Changing a nanobody against acylphosphatase

The target is acylphosphatase from Euryarchaeota: MAQARAHVLFFGRVQGVFFRDNTCKKAEETGVTGWVRNVPDGSVEAVFEGEEESVKALIEWCATSQPNARVERHEGRWERPTGEFAGFDIRR

The starting binder is a nanobody, numbered sequentially rather than by an antibody scheme: QVQLVESGGGLVQPGGSLRLSCAASGFTFSDYYMIWVRQAPGKGPEWIAYISKNGGIFRDDSTKGRFTISRDNAKNTLYLQMTSLKPEDTALYYCARAKSIVSGYDYRGPGTQVTVSS

The predicted pose of the binder on its target:
Amino acid sequence: MAQARAHVLFFGRVQGVFFRDNTCKKAEETGVTGWVRNVPDGSVEAVFEGEEESVKALIEWCATSQPNARVERHEGRWERPTGEFAGFDIRR
Amino acid sequence: QVQLVESGGGLVQPGGSLRLSCAASGFTFSDYYMIWVRQAPGKGPEWIAYISKNGGIFRDDSTKGRFTISRDNAKNTLYLQMTSLKPEDTALYYCARAKSIVSGYDYRGPGTQVTVSS
């Protein structure tokens, strides 16, 4: 099983719409670890680590299927997995 | 009818720069994620970066800061700006399209050769 890590920014109407809560729930359902937070510039930032296909699916779900949000674009980078996360957290 | 045609490759010295282009036709370019992939002799394909329909960029961390992907939907063209080139960047570079992040690409171009050598 290939492990992957992604550092992602989501832009659009992504704050104040339960984005972080729904991301956390979906990550837990799929075994993805990491964190998600609101950024002062209005974007949402996340780090996702887990099985590569699960991480890809979570990024796509957040970008296209988040309830109440309107993601206009997302961007980021794939990083070397570290194994540092025990679960998925909402950060401030 | 789908075509992706890369250009801009060639021989360049270490530390040099190149700008690759990928001209797309036969499909609605703005509906697709676009990807640059490279393949060196004797190695498997290595994706470099992708860019979403709306301009969001993902790149592999190993080329961080040296390669910049961009697109011009009005011209149906994808670009890769490469700087600080190294001999290990020698490869066939090709563009590809994908409907989604998880589906992988369904069509690729023939590629353009980049050779970095002193």

All structures and binding outcomes described here are computed predictions, not measurements.

The first design makes the change V102T in the binder's CDR3. Val102 rests against Lys56 and Ala57 of a target helix, and its backbone hydrogen-bonds to target Glu60. Does the variant retain, exceed or fall short of the starting design's binding? It retains it, as predicted, and the starting design remains the incumbent, the best so far. Thr102 keeps the Lys56 contact and the backbone bond, loses Ala57, and adds packing and another hydrogen bond with Glu60. Threonine is shaped much like valine, and these gains and losses may cancel.

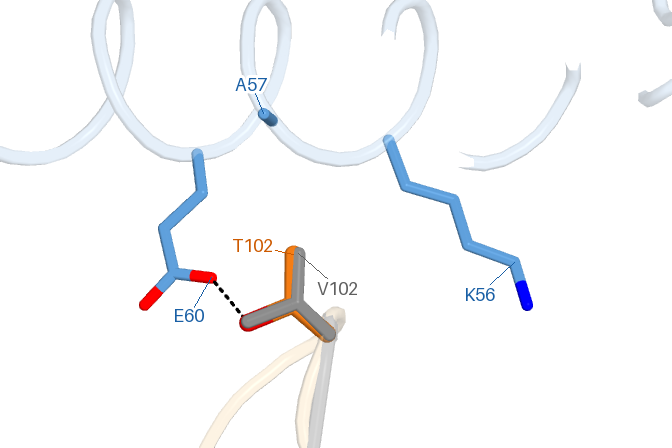
V102T is shown with the old side chain in gray, the new one in orange, and target Lys56, Ala57 and Glu60 in blue. The close-ups each come from a single predicted structure, whose polar contacts are dashed; a bond that most other predictions lack is treated as absent in the text.

Binder Phe58, in CDR2, lies against the target's Val8, Ile59 and the strand from His74 to Trp78. How does F58G look for binding? Poor; predicted binding deteriorates. The variant cannot be placed on the target with confidence. Glycine probably leaves this broad patch uncovered while making the binder's backbone more flexible.

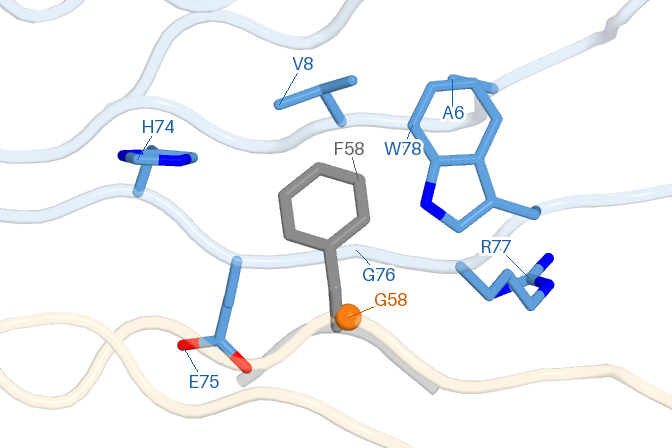
F58G is overlaid on the incumbent's pose, with target Ala6, Val8 and His74 to Trp78.

Binder Ile101, in CDR3, packs against target Lys56, Ile59 and Glu60, and its backbone hydrogen-bonds to Glu60. Is the binder improved by I101V? It appears not; modelled binding worsens. No reliable arrangement of the complex emerges. Valine is just one carbon smaller, which suggests that isoleucine's full reach toward the helix matters.

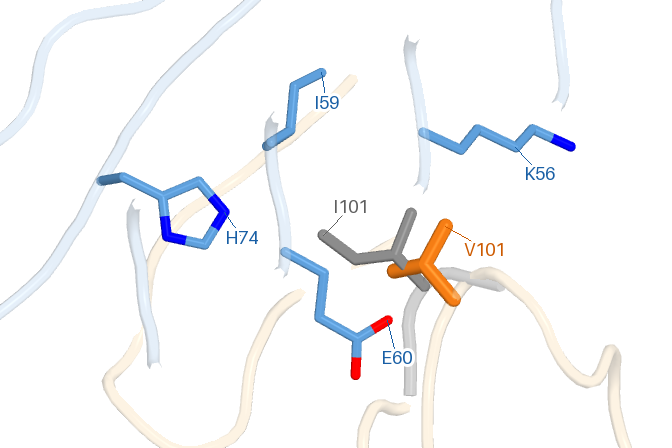
I101V is shown with target Lys56, Ile59, Glu60 and His74.

F58M replaces the binder ring that covers target Val8, Ile59 and His74 to Trp78. Does it improve binding, or is it a liability? It improves predicted binding, and this design becomes the incumbent. Met58 keeps Val8 and the whole stretch of strand but gives up Ile59, and binder Trp47 loses its contact with target Trp78. Those losses do not explain the gain, though a flexible nonpolar chain may fit the strand more comfortably than a rigid ring.

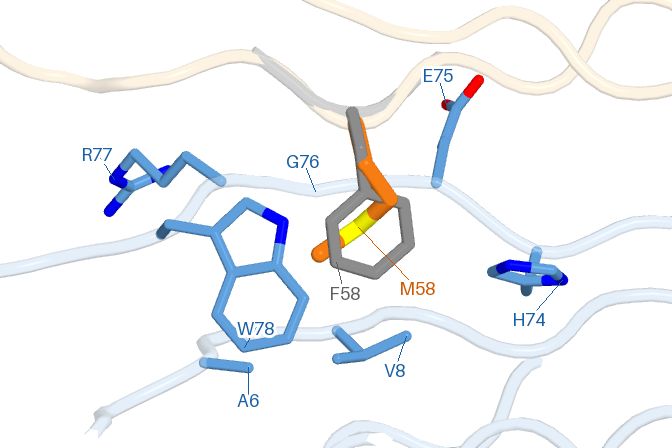
F58M is shown with target Ala6, Val8 and His74 to Trp78.

Binder Asp31, in CDR1, has no lasting contact with the target. What is your best estimate: does D31S strengthen, weaken or preserve binding? It preserves it, by the computed estimate, and the change is not carried forward. Ser31 makes no lasting contact either, so the lost charge probably lies too far from the interface to matter.

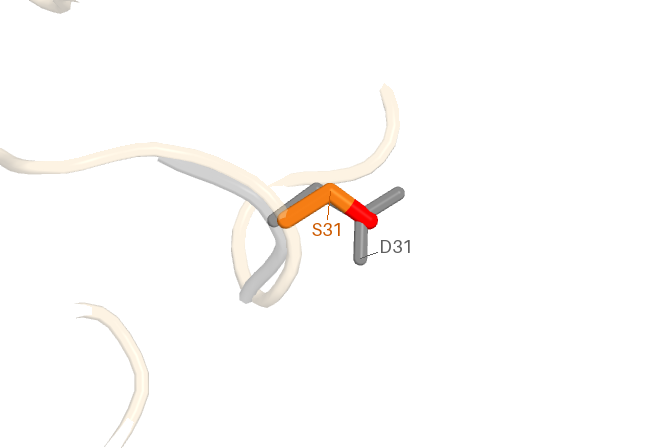
D31S is shown with no target residue near enough to draw.

The next design combines M58V and V102R. Binder Met58 covers target Val8 and His74 to Trp78, while Val102 now touches target Lys56, Ala57 and Glu60 and keeps its backbone bond to Glu60. Does the pair retain, exceed or fall short of the incumbent's binding? It falls far short in the prediction, with no dependable placement on the target. Valine may be too short for the strand, or arginine too bulky and positive beside Lys56, but their effects cannot be separated here.

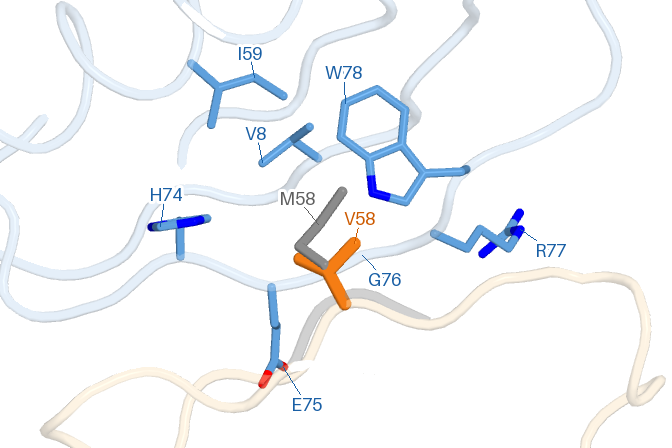
M58V is overlaid on the incumbent's pose, with target Val8, Ile59 and His74 to Trp78.

Binder Ser100, in CDR3, only grazes target Glu60. How does S100K look for binding? Very poor; predicted binding deteriorates sharply. A lysine near a glutamate might seem to offer a salt bridge, but the complex is too uncertain to show one. Perhaps the long chain disturbs the loop that presents binder Ile101 and Val102.

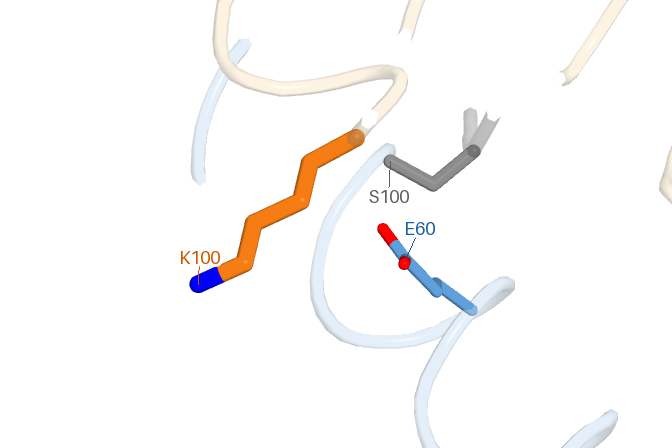
S100K is shown with target Glu60.

S100Y puts an aromatic ring in place of the same binder serine at the edge of target Glu60. Is the binder improved? It appears not; computed binding worsens. Tyr100 does pack against Glu60, but binder Val102 loses its contact with target Lys56. The added bulk seems to buy one contact at the expense of a more useful one.

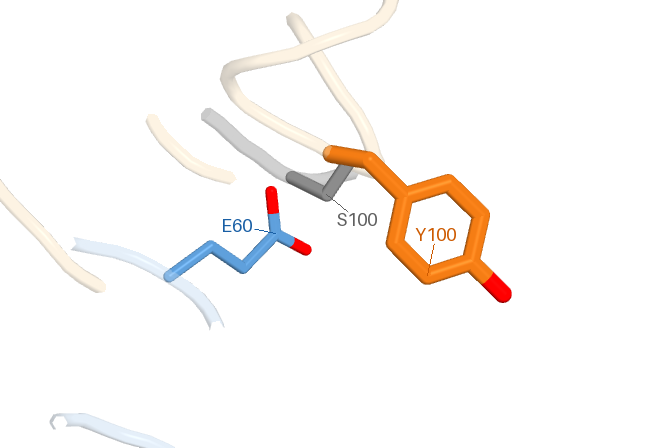
S100Y is shown with target Glu60.

M58T places a hydroxyl-bearing side chain where binder Met58 lies over target Val8 and His74 to Trp78. Does it improve binding, or is it a liability? It is predicted to be a severe liability. The binder's position becomes uncertain, probably because a short, branched, partly polar residue cannot supply methionine's extended nonpolar surface.

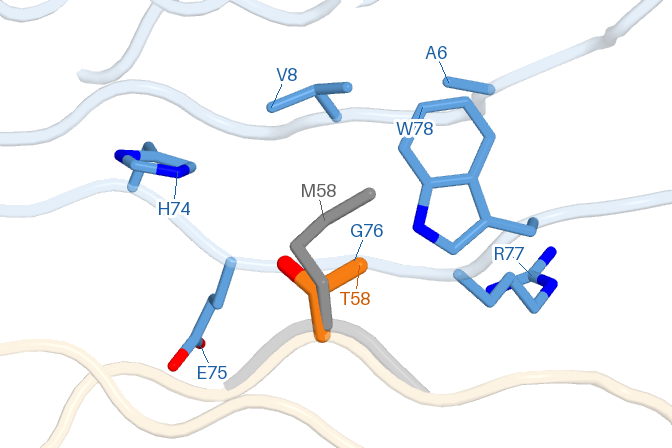
M58T is overlaid on the incumbent's pose, with target Ala6, Val8 and His74 to Trp78.

M58D brings a negative charge to the same spot, where the binder's methionine meets target Val8 and the strand. Would you estimate that it strengthens, weakens or preserves binding? It weakens it greatly, by the computed estimate. No trustworthy complex results. Burying a carboxylate strips away its water, a cost that probably adds to the loss of packing.

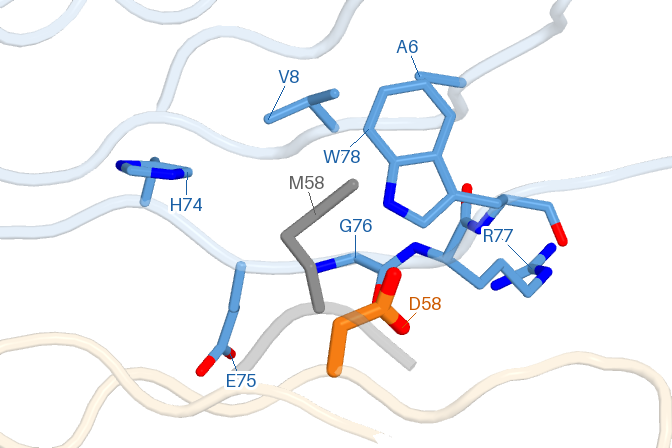
M58D is overlaid on the incumbent's pose, with target Ala6, Val8 and His74 to Trp78.

Binder Gly56, in CDR2, makes only faint contact with target Arg73 and His74. Does the G56S variant retain, exceed or fall short of the incumbent's binding? It far exceeds it in the prediction, and the new incumbent carries F58M and G56S. Ser56 packs against His74 and hydrogen-bonds to both its backbone and its side chain. A small hydroxyl group appears to suit this gap, reaching polar partners that glycine leaves unused.

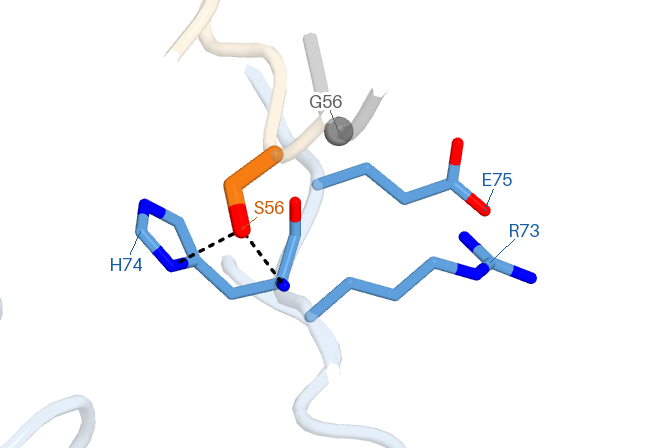
G56S is shown with target Arg73, His74 and Glu75.

I101Q gives an amide to the binder position that packs against target Lys56, Ile59 and Glu60 and bonds to Glu60 through its backbone. How does it look for binding? Very poor; modelled binding drops steeply. Gln101 merely brushes those residues, along with target His74 and Trp78, and binder Val102 loses both its packing and its backbone bond with Glu60. The nonpolar isoleucine probably seats this part of CDR3, so replacing it affects the neighbor too.

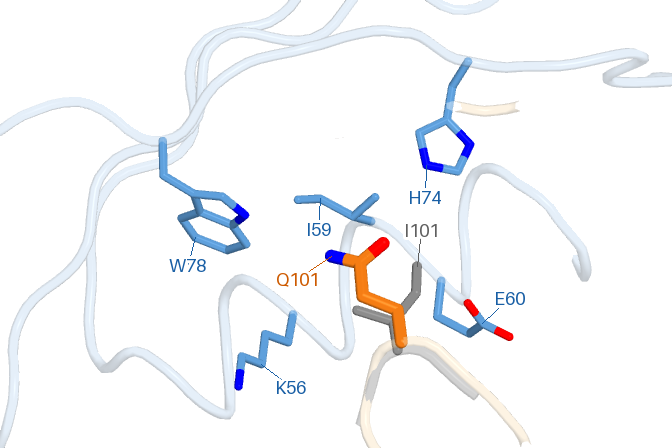
I101Q is shown with target Lys56, Ile59, Glu60, His74 and Trp78.

I101H instead sets a ring where the binder's isoleucine meets target Lys56, Ile59 and Glu60. Is the binder improved? It appears not; predicted binding is far worse. His101 still touches Ile59 and Glu60 and gains a hydrogen bond to the backbone of Lys56. However, neither it nor binder Val102 keeps the backbone bond to Glu60, and Val102 leaves target Ala57. A flat, polar ring apparently cannot hold the loop as isoleucine does.

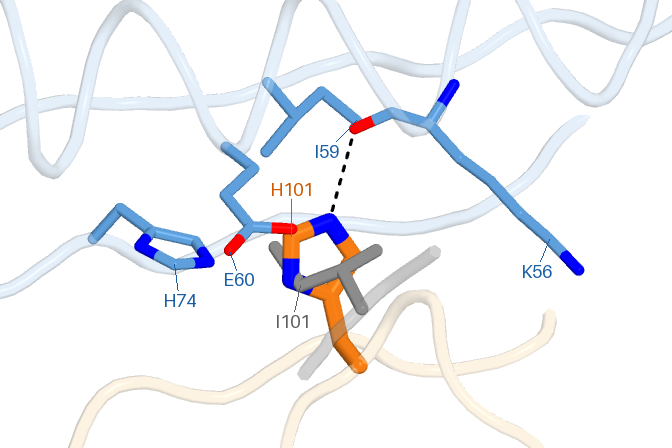
I101H is shown with target Lys56, Ile59, Glu60 and His74.

Another design pairs S56T with S100A. Binder Ser56 packs against and hydrogen-bonds to target His74, while Ser100 only skims target Glu60. Does the pair improve binding, or is it a liability? It is a major liability in the prediction, and the binding arrangement is left unresolved. Threonine's extra methyl may crowd His74, but neither change is tested alone, so the loss of the Ser100 hydroxyl could also be responsible.

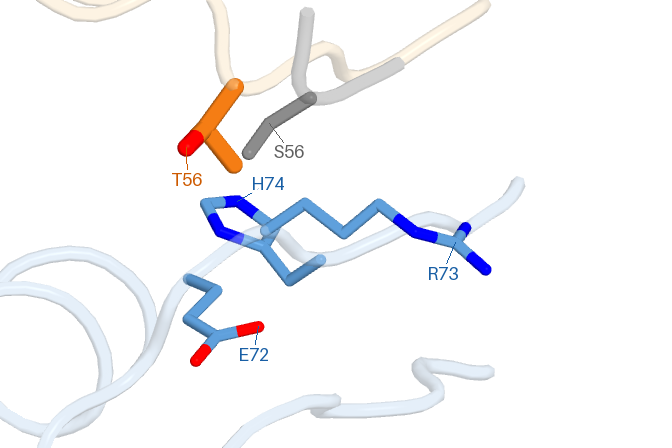
S56T is shown with target Glu72, Arg73 and His74.

K53Q in CDR2 and Y105F in CDR3 together alter binder residues that have no persistent contact with the target. By your best estimate, do they strengthen, weaken or preserve binding? They strengthen it, as computed, and both join F58M and G56S in the incumbent. Neither Gln53 nor Phe105 touches the target consistently, so the contacts do not explain the gain. The effect may be indirect, and neither change can be given the credit alone.

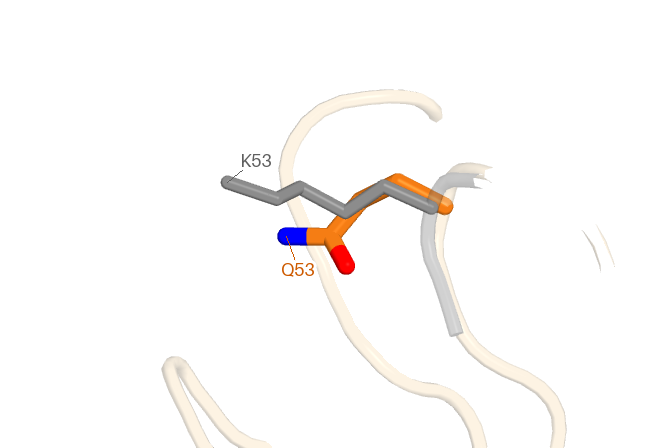
K53Q is shown with no target residue near enough to draw.

N54R and I57H come together in CDR2. Binder Asn54 hydrogen-bonds to the backbone of target Glu72, and Ile57 pairs backbone to backbone with target His74 and Gly76. Does this variant retain, exceed or fall short of the incumbent's binding? It is predicted to fall far short. His57 keeps the pairing and adds contact with target Glu75, while binder Ser56 and Met58 pick up target Arg73 and Ala6, respectively. Arg54, though, finds no steady partner, and binder Asp61 no longer packs against target Arg77 or sits near the like-charged Glu79. Losing the Glu72 bond may outweigh the additions, but the design isolates neither change.

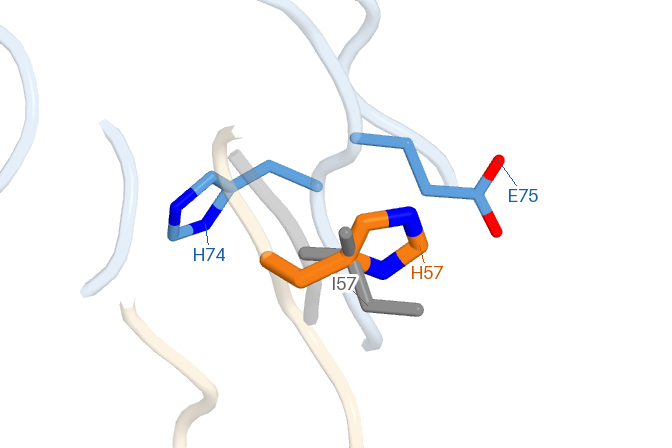
I57H is shown with target His74 and Glu75.

Binder Tyr50, in CDR2, hydrogen-bonds to target His74 in the incumbent. How does Y50H look for binding? Very poor; expected binding deteriorates greatly. His50 loses that bond and only brushes target Trp78, and binder Ile101 loses its backbone bond to target Glu60. Histidine probably cannot reach as far as the tyrosine hydroxyl, and the disturbance seems to spread to CDR3.

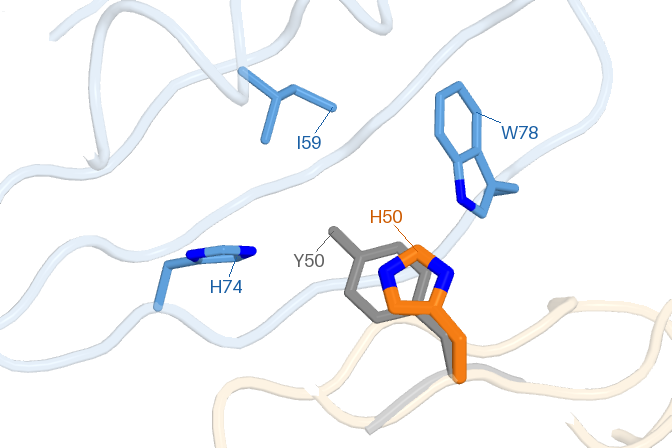
Y50H is shown with target Ile59, His74 and Trp78.

Binder Val102 sits against target Lys56, Ala57 and Glu60, with its backbone bonded to Glu60. Is the binder improved by V102W? It appears not; modelled binding becomes much worse. Trp102 keeps only Lys56, and binder Ile101 loses both its Lys56 contact and its backbone bond to Glu60. Binder Asp61 also no longer lies near target Glu79, but any relief from repulsion evidently fails to compensate. The large indole probably pries CDR3 off the helix.

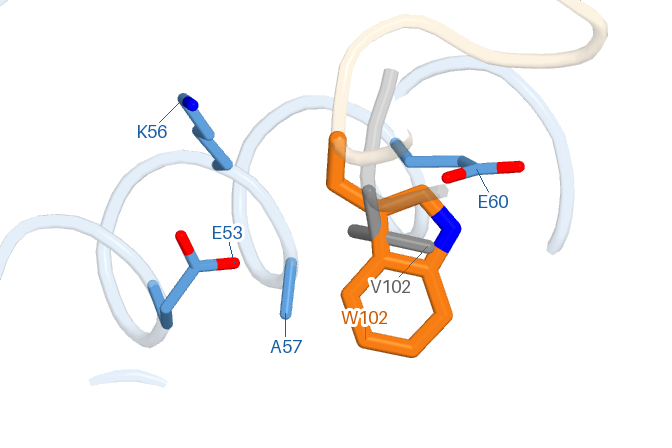
V102W is shown with target Glu53, Lys56, Ala57 and Glu60.

S56N swaps in an amide for the binder serine that nestles against target His74 and bonds to its backbone and side chain. Does it improve binding, or is it a liability? It is a serious liability for predicted binding. The variant has no well-defined position on the target. Asparagine can form hydrogen bonds too, so its greater size or different geometry is the likely obstacle.

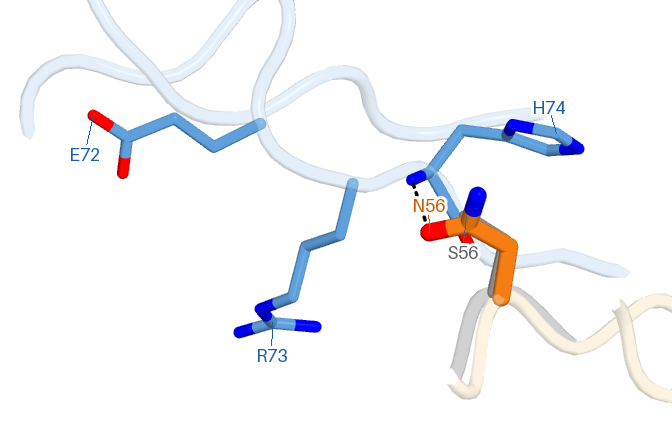
S56N is shown with target Glu72, Arg73 and His74.

The best design overall carries K53Q, G56S, F58M and Y105F. It is predicted to bind far better than the starting nanobody, and its interface is modelled with confidence.

Its sequence is: QVQLVESGGGLVQPGGSLRLSCAASGFTFSDYYMIWVRQAPGKGPEWIAYISQNGSIMRDDSTKGRFTISRDNAKNTLYLQMTSLKPEDTALYYCARAKSIVSGFDYRGPGTQVTVSS

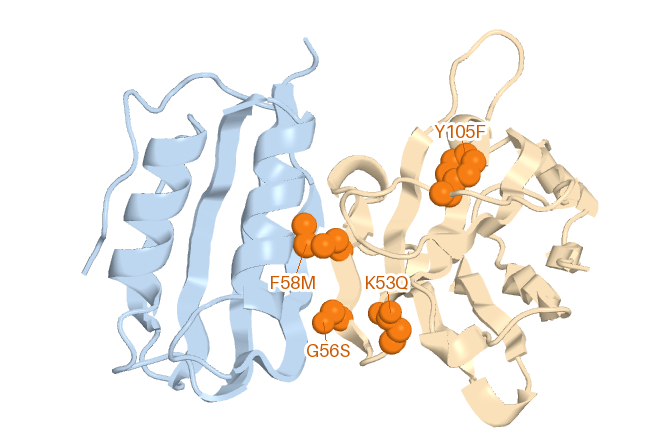
The whole final complex is shown with the target in pale blue, the binder in pale orange and the side chains that differ from the start as orange spheres.

The predictions favor a binder that holds both a strand and a helix of this target. Along the strand, the backbones of binder Ile57, Arg59 and Asp61 pair with target His74, Gly76 and Trp78. Asp61 also forms a salt bridge with target Arg77, despite lying close to Glu79. Binder position 58 does best with a long nonpolar side chain, methionine ahead of phenylalanine, and poorly with glycine, threonine or aspartate. Target His74 is best served by tyrosine at binder position 50 and serine at 56, where histidine and asparagine, respectively, are costly substitutes. Binder Asn54, bonded to target Glu72, looks worth keeping, although it is only replaced as part of a pair.

On the helix, the predictions favor isoleucine at binder position 101 and a compact valine or threonine at 102, with both backbones bonded to target Glu60. Away from the contacts, binder Gln53 and Phe105 are favored as a pair. The changes to avoid are large residues in place of Ser100, shorter or polar ones at 101, and bulk at 102. Across this interface, a new contact rarely helps predicted binding when it displaces those already holding the loops in place.